The target was a thioredoxin from Streptomyces, a member of a family of small redox proteins. Its binding site lay near the N-terminus, where a strand, a short helix and the following loop place hydrophobic side chains beside polar and charged ones. The binder was a nanobody, numbered here sequentially along its chain. All structures and outcomes below were computed, and none was measured.

Target sequence: MPGIVTVTDKDFEDVVLKSTSGRPFLVYFWAPWAGPCTEMSRHIEQIAEEHHELVVAKINADEGHDVVQQYGVQALPSLMVIHEGQNKGTWQGFMTKDTIESKVL

Starting design: DVQLQASGGGSVQAGGSLRLSCVASQNVESFEGVGWYRQVPGSQRERVALIIYDNIDYAGSVEGRFTISRDNAKNSIYLQMNNLKPEDSAVYYCRAISDDRYWGQGTQVTVSS

In the starting model, the binder's CDR2 ran from target G3, I4 and V5 across to the loop bearing S19, T20, S21 and R23. E32 in CDR1 met target V5 and T6. Framework Y37 and R47 reached target D14 and K18, while R95 and R101 in CDR3 formed salt bridges in the acidic patch of target D11 and D14. Each trial was made on the working design, the best so far, and compared with it.

## Trial 1: N55S

N55S, in CDR2, ranked far worse. The asparagine had hydrogen-bonded to target S21 and rested against R23 and V55, whereas the serine variant could not be placed reliably on the target. Serine is also polar but shorter, so it may have lacked the reach to serve both sides of this spot.

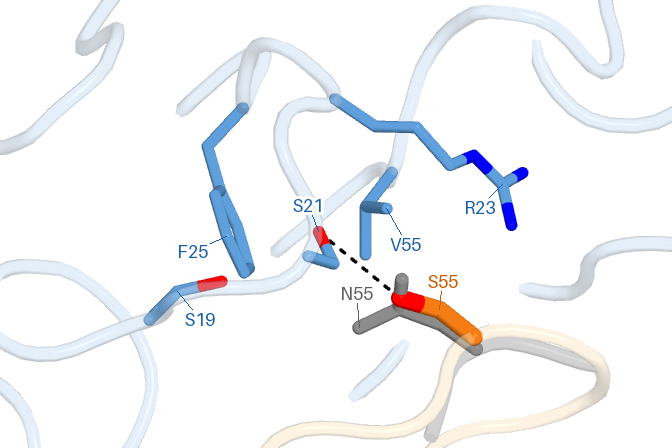
N55S near target S21, R23 and V55, with the old side chain gray, the new one orange and target residues blue. Here and below, any dashes link polar atoms that lie close in one sampled model; the discussion ignores those that don't recur across predictions.

## Trial 2: I52L

The predicted effect of I52L, also in CDR2, was strongly negative. I52 had lain against target V5, and with leucine the binding geometry became uncertain. The two residues are equally large and both hydrophobic, but branch at different carbons, which suggests that shape mattered here.

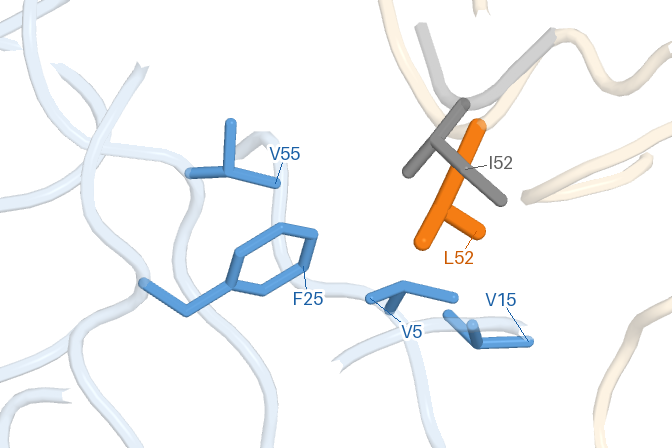
I52L beside target V5 and V15, with the variant laid onto the earlier design's pose.

## Trial 3: V28I

With V28I in CDR1, the ranking stayed about the same. Neither valine nor the slightly larger isoleucine made lasting contact with the target, and the change was not kept.

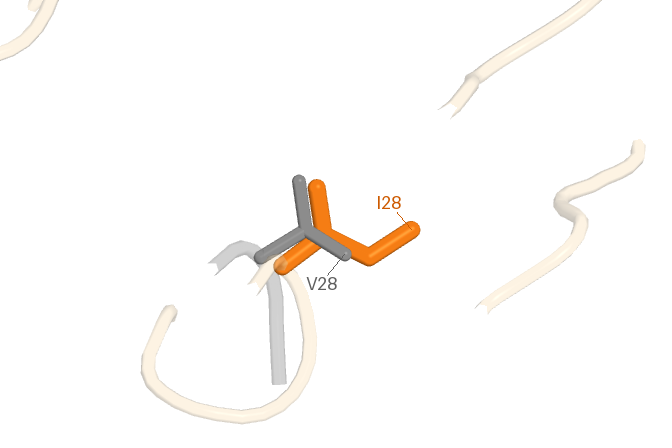
V28I, with no target residue close enough to be drawn.

## Trial 4: S98G

S98G, in CDR3, ranked far worse. The serine had only grazed target T6, yet the glycine variant had no dependable position on the target. So light a contact does not explain the result; glycine's extra backbone freedom may have unsettled the loop.

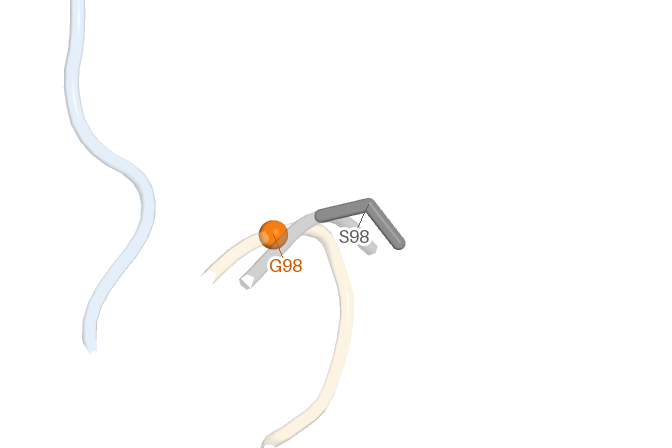
S98G, with no target residue near enough to show.

## Trial 5: D99Y

D99Y, in CDR3, had a positive predicted effect and entered the working design. The aspartate had brushed target T6, and the tyrosine made no persistent target contact. Elsewhere, binder Y53 gained packing against target V5. Any benefit was probably indirect, perhaps from altering the loop or removing a negative charge near an acidic part of the target.

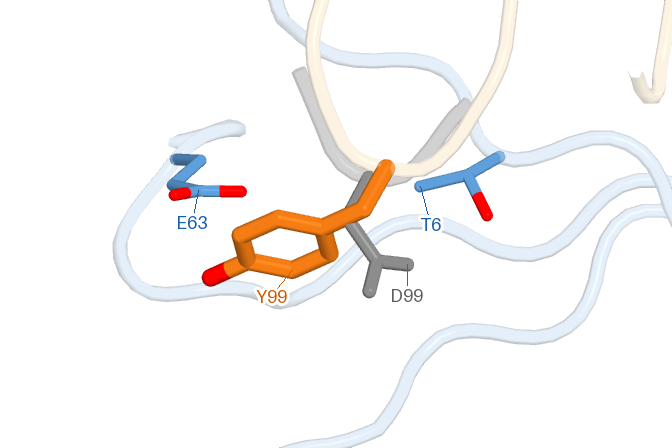
D99Y with target T6 and E63.

## Trial 6: I52T

I52T ranked far worse. In the working design, I52 sat against both target V5 and V15; with threonine, no convincing complex emerged. Threonine branches like isoleucine but is smaller and carries a hydroxyl, a likely mismatch for a surface made of valines.

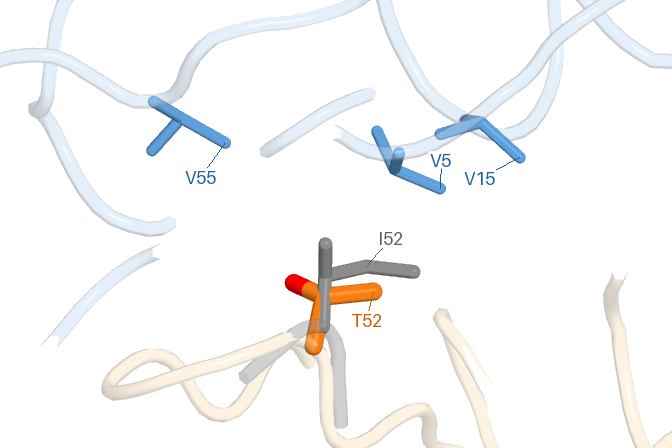
I52T near target V5 and V15, with the variant superimposed on the earlier design's pose.

## Trial 7: Y53W

Y53W, in CDR2, ranked better and was carried forward alongside D99Y. The tyrosine had covered target P2 through V5 and hydrogen-bonded to the backbone of I4. Tryptophan kept that bond and covered M1 through I4, trading V5 for the very start of the chain. Its broad ring plausibly suited this stretch, where G3 leaves the backbone accessible. Meanwhile, binder R101 lost its salt bridge to target D11 and settled against K10.

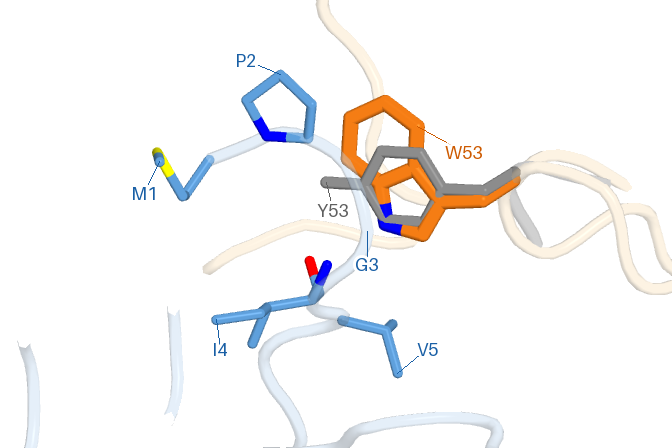
Y53W along target M1, P2, G3, I4 and V5.

## Trial 8: I52L+W53F

For I52L+W53F, the predicted effect was strongly negative. The original CDR2 pair had covered target M1 through V5 as well as V15, but the variant's placement was unreliable. Phenylalanine cannot donate a side-chain hydrogen bond to the backbone of target I4. However, I52L alone had ranked far worse on the starting design, so the share due to W53F is unknown.

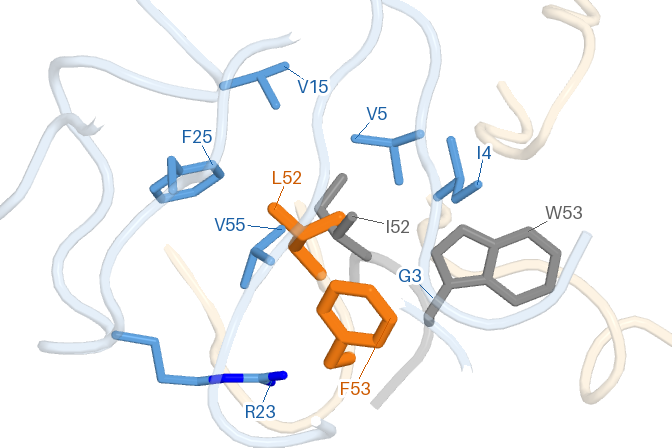
I52L+W53F with target G3, I4, V5 and V15.

## Trial 9: D57G

D57G, in CDR2, ranked far worse. The aspartate had leaned on target S19 and hydrogen-bonded to the side chains of S19 and T20 and the backbone of T20 and S21. With glycine, the complex was no longer predicted with confidence. A carboxylate is well suited to accepting bonds from a loop rich in hydroxyls and backbone amides, and removing it probably cost an anchor.

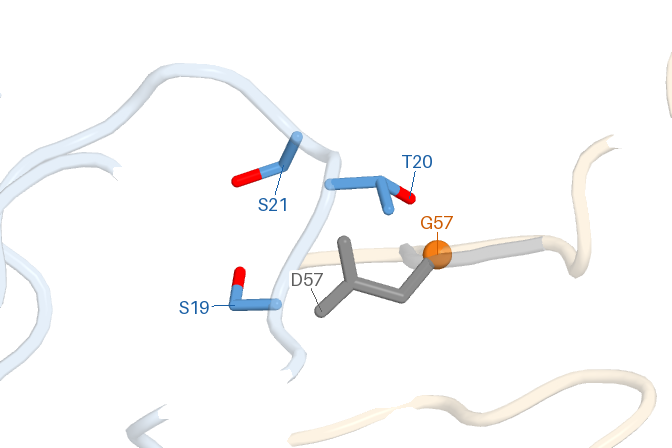
D57G by target S19, T20 and S21, with the variant laid onto the earlier design's pose.

## Trial 10: E32Y

E32Y, in CDR1, had a large negative predicted effect. The glutamate had lain along target V5 and T6, hydrogen-bonding to both the side chain and backbone of T6. The tyrosine variant gave no trustworthy arrangement. A bulky ring with a single hydroxyl probably could not reproduce the carboxylate's hold on this strand.

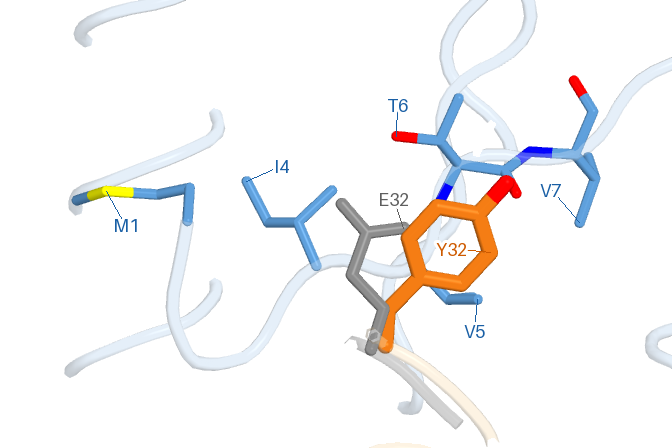
E32Y near target V5, T6 and V7, with the variant overlaid on the earlier design's pose.

## Trial 11: R101D

The CDR3 charge reversal R101D ranked worse. Arginine had rested on target K10 and hydrogen-bonded to its backbone. Aspartate lost those contacts and put a negative charge close to target D11, so repulsion likely added to the cost.

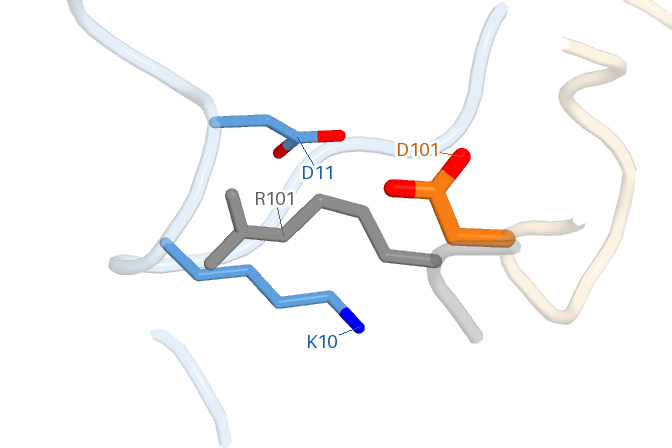
R101D with target K10 and D11.

## Trial 12: N55S

N55S, now in a design carrying Y53W+D99Y, ranked worse. This time serine remained against target R23, but the hydrogen bond to S21 and the contact with V55 were gone, consistent with a side chain that was too short. Binder I52 also lost touch with target V15, while R101 moved off K10 and regained its bonds to D11 and the T6 backbone. The penalty was milder than in trial 1, but pointed the same way.

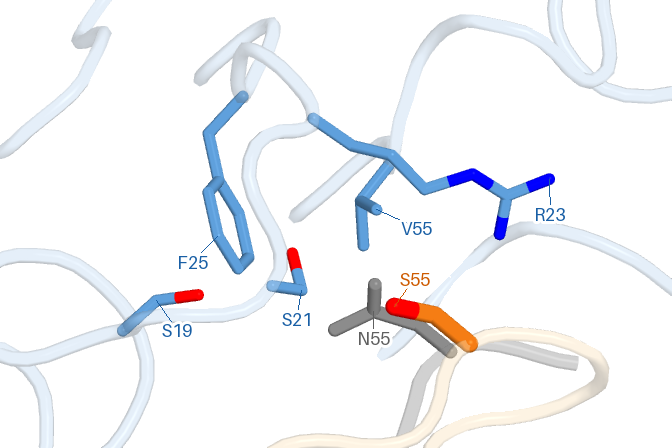
N55S with target S21, R23 and V55.

## Trial 13: I52R

The predicted effect of I52R was strongly negative. Isoleucine's fit against target V5 and V15 gave way to an uncertain binding mode. Arginine is long and charged, and this hydrophobic patch probably offered neither the space nor a partner for it.

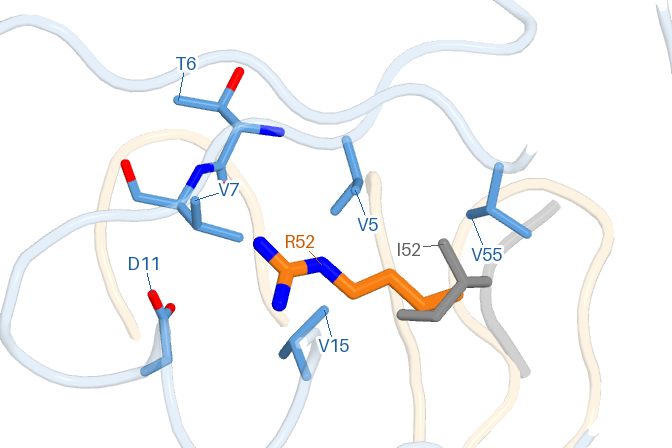
I52R near target V5, V7, D11 and V15, with the variant laid onto the earlier design's pose.

## Trial 14: W53L+I97V

W53L+I97V, spanning CDR2 and CDR3, ranked worse. Leucine lay on target G3, I4 and V5, but gave up M1, P2 and the hydrogen bond to the I4 backbone. At binder position 97, isoleucine had only skimmed target V5, T6, D11 and V15, whereas valine sat more closely against D11 and V15.

Other contacts shifted too. Binder N55 switched its hydrogen bond from target S21 to R23, S98 bonded to the T6 backbone, and R47 came to rest on D14. Binder E32 and L50 lost their packing against target T6 and V15, respectively. Losing the tryptophan ring is a plausible cause of the decline, but neither change was tried alone.

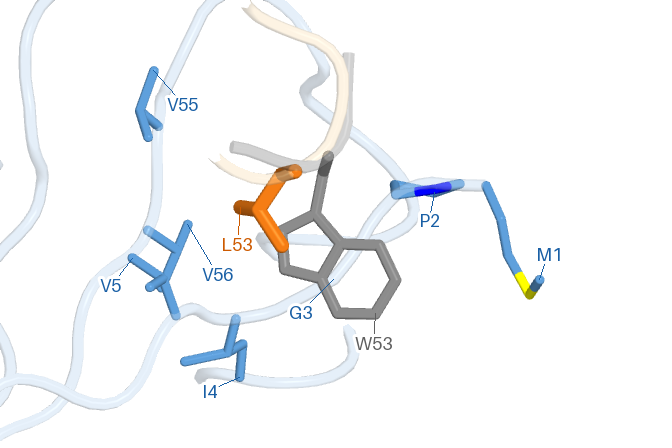
W53L along target M1, P2, G3, I4 and V5.

## Trial 15: I52T

I52T, now alongside W53, ranked far worse. Isoleucine had again bridged target V5 and V15, and the threonine variant could not be positioned with confidence. Together with the leucine and arginine results, this suggested that the position needed both hydrophobicity and isoleucine's particular shape.

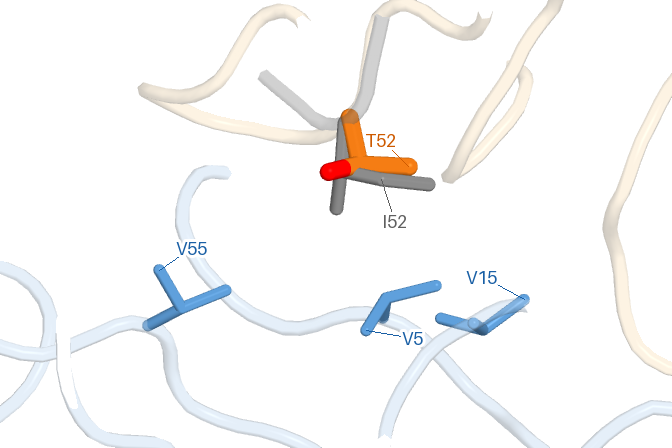
I52T by target V5 and V15, with the variant superimposed on the earlier design's pose.

## Trial 16: V28I

V28I, made on the design with Y53W+D99Y, had a positive predicted effect and was kept. Neither side chain held a contact with the target. Elsewhere, binder R47 gained packing against target K18, and R101 lost its packing against K10. These shifts do not clearly explain the gain. Since the same change was neutral in trial 3, its effect may have depended on the surrounding sequence.

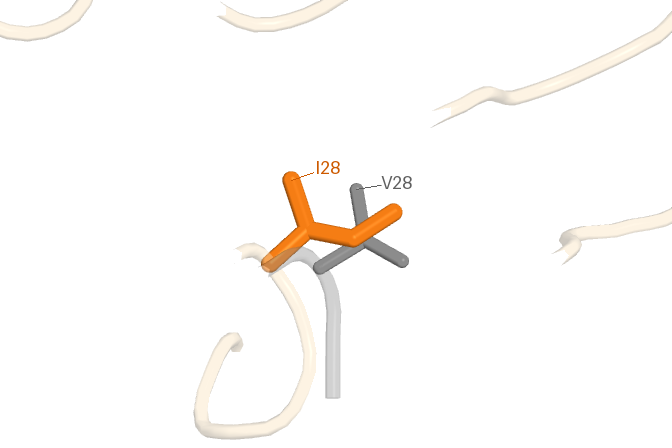
V28I, with no target residue within drawing range.

## Trial 17: I56F+R95H

I56F+R95H ranked better, and both changes joined the working design. At position 56 in CDR2, phenylalanine only brushed target S21, as isoleucine had. In CDR3, R95 had formed a salt bridge with target D11, whereas histidine made no lasting target contact. Binder R101 regained its salt bridge to D11 and its bond to the T6 backbone, and D54 gained a backbone hydrogen bond with target R23. R101 may have taken over the role of R95, but the gain cannot be assigned to either change.

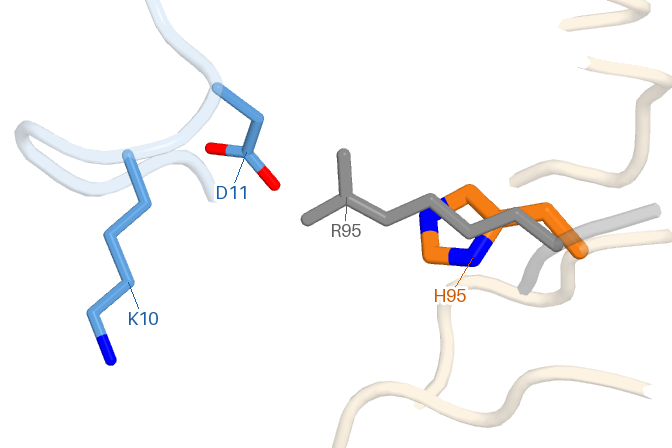
R95H with target K10 and D11.

## The resulting design

The best design overall carried V28I+Y53W+I56F+R95H+D99Y. It ranked far better than the start, and its interface was predicted with confidence.

Final design: DVQLQASGGGSVQAGGSLRLSCVASQNIESFEGVGWYRQVPGSQRERVALIIWDNFDYAGSVEGRFTISRDNAKNSIYLQMNNLKPEDSAVYYCHAISYDRYWGQGTQVTVSS

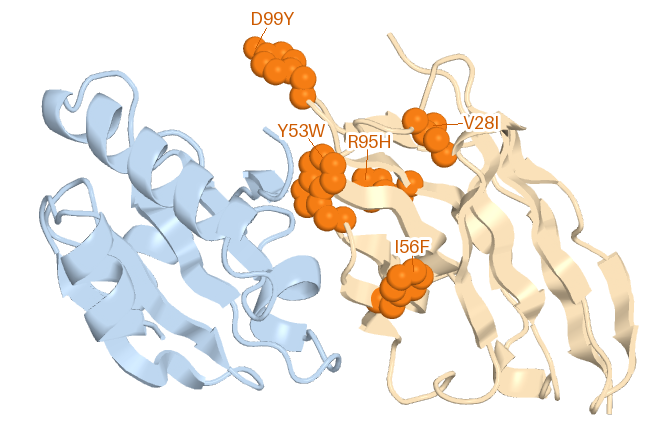
The whole final complex, with the target pale blue, the binder pale orange and side chains that differ from the start as orange spheres.

## What the target wants

The predictions favored an interface carried largely by CDR2. Binder position 52 called for isoleucine against target V5 and V15. Position 53 did best with tryptophan, a broad ring able to cover target M1 through I4 and donate a hydrogen bond to the backbone. Polar residues flanked this core: binder N55 reached target S21, R23 and V55, D57 held the S19 to S21 loop, and E32 in CDR1 bonded to T6. Near target D11, arginine at binder position 101 was preferred to aspartate.

Binder Y37, R47 and L50 met the target helix at D14, K18 and V15, while D54 paired with target R23 and Y58 bonded through backbone to T20. None of these was varied, so their importance remained untested.

The predictions argued against replacing binder I52, even with leucine, and against shortening N55 or D57, putting tyrosine at 32, or placing a negative charge beside target D11. They also disfavored glycine at binder position 98, despite that position's slight contact. Of the retained changes, only W53 engaged the target substantially, so the models favored preserving the core contacts while exploring the positions around them.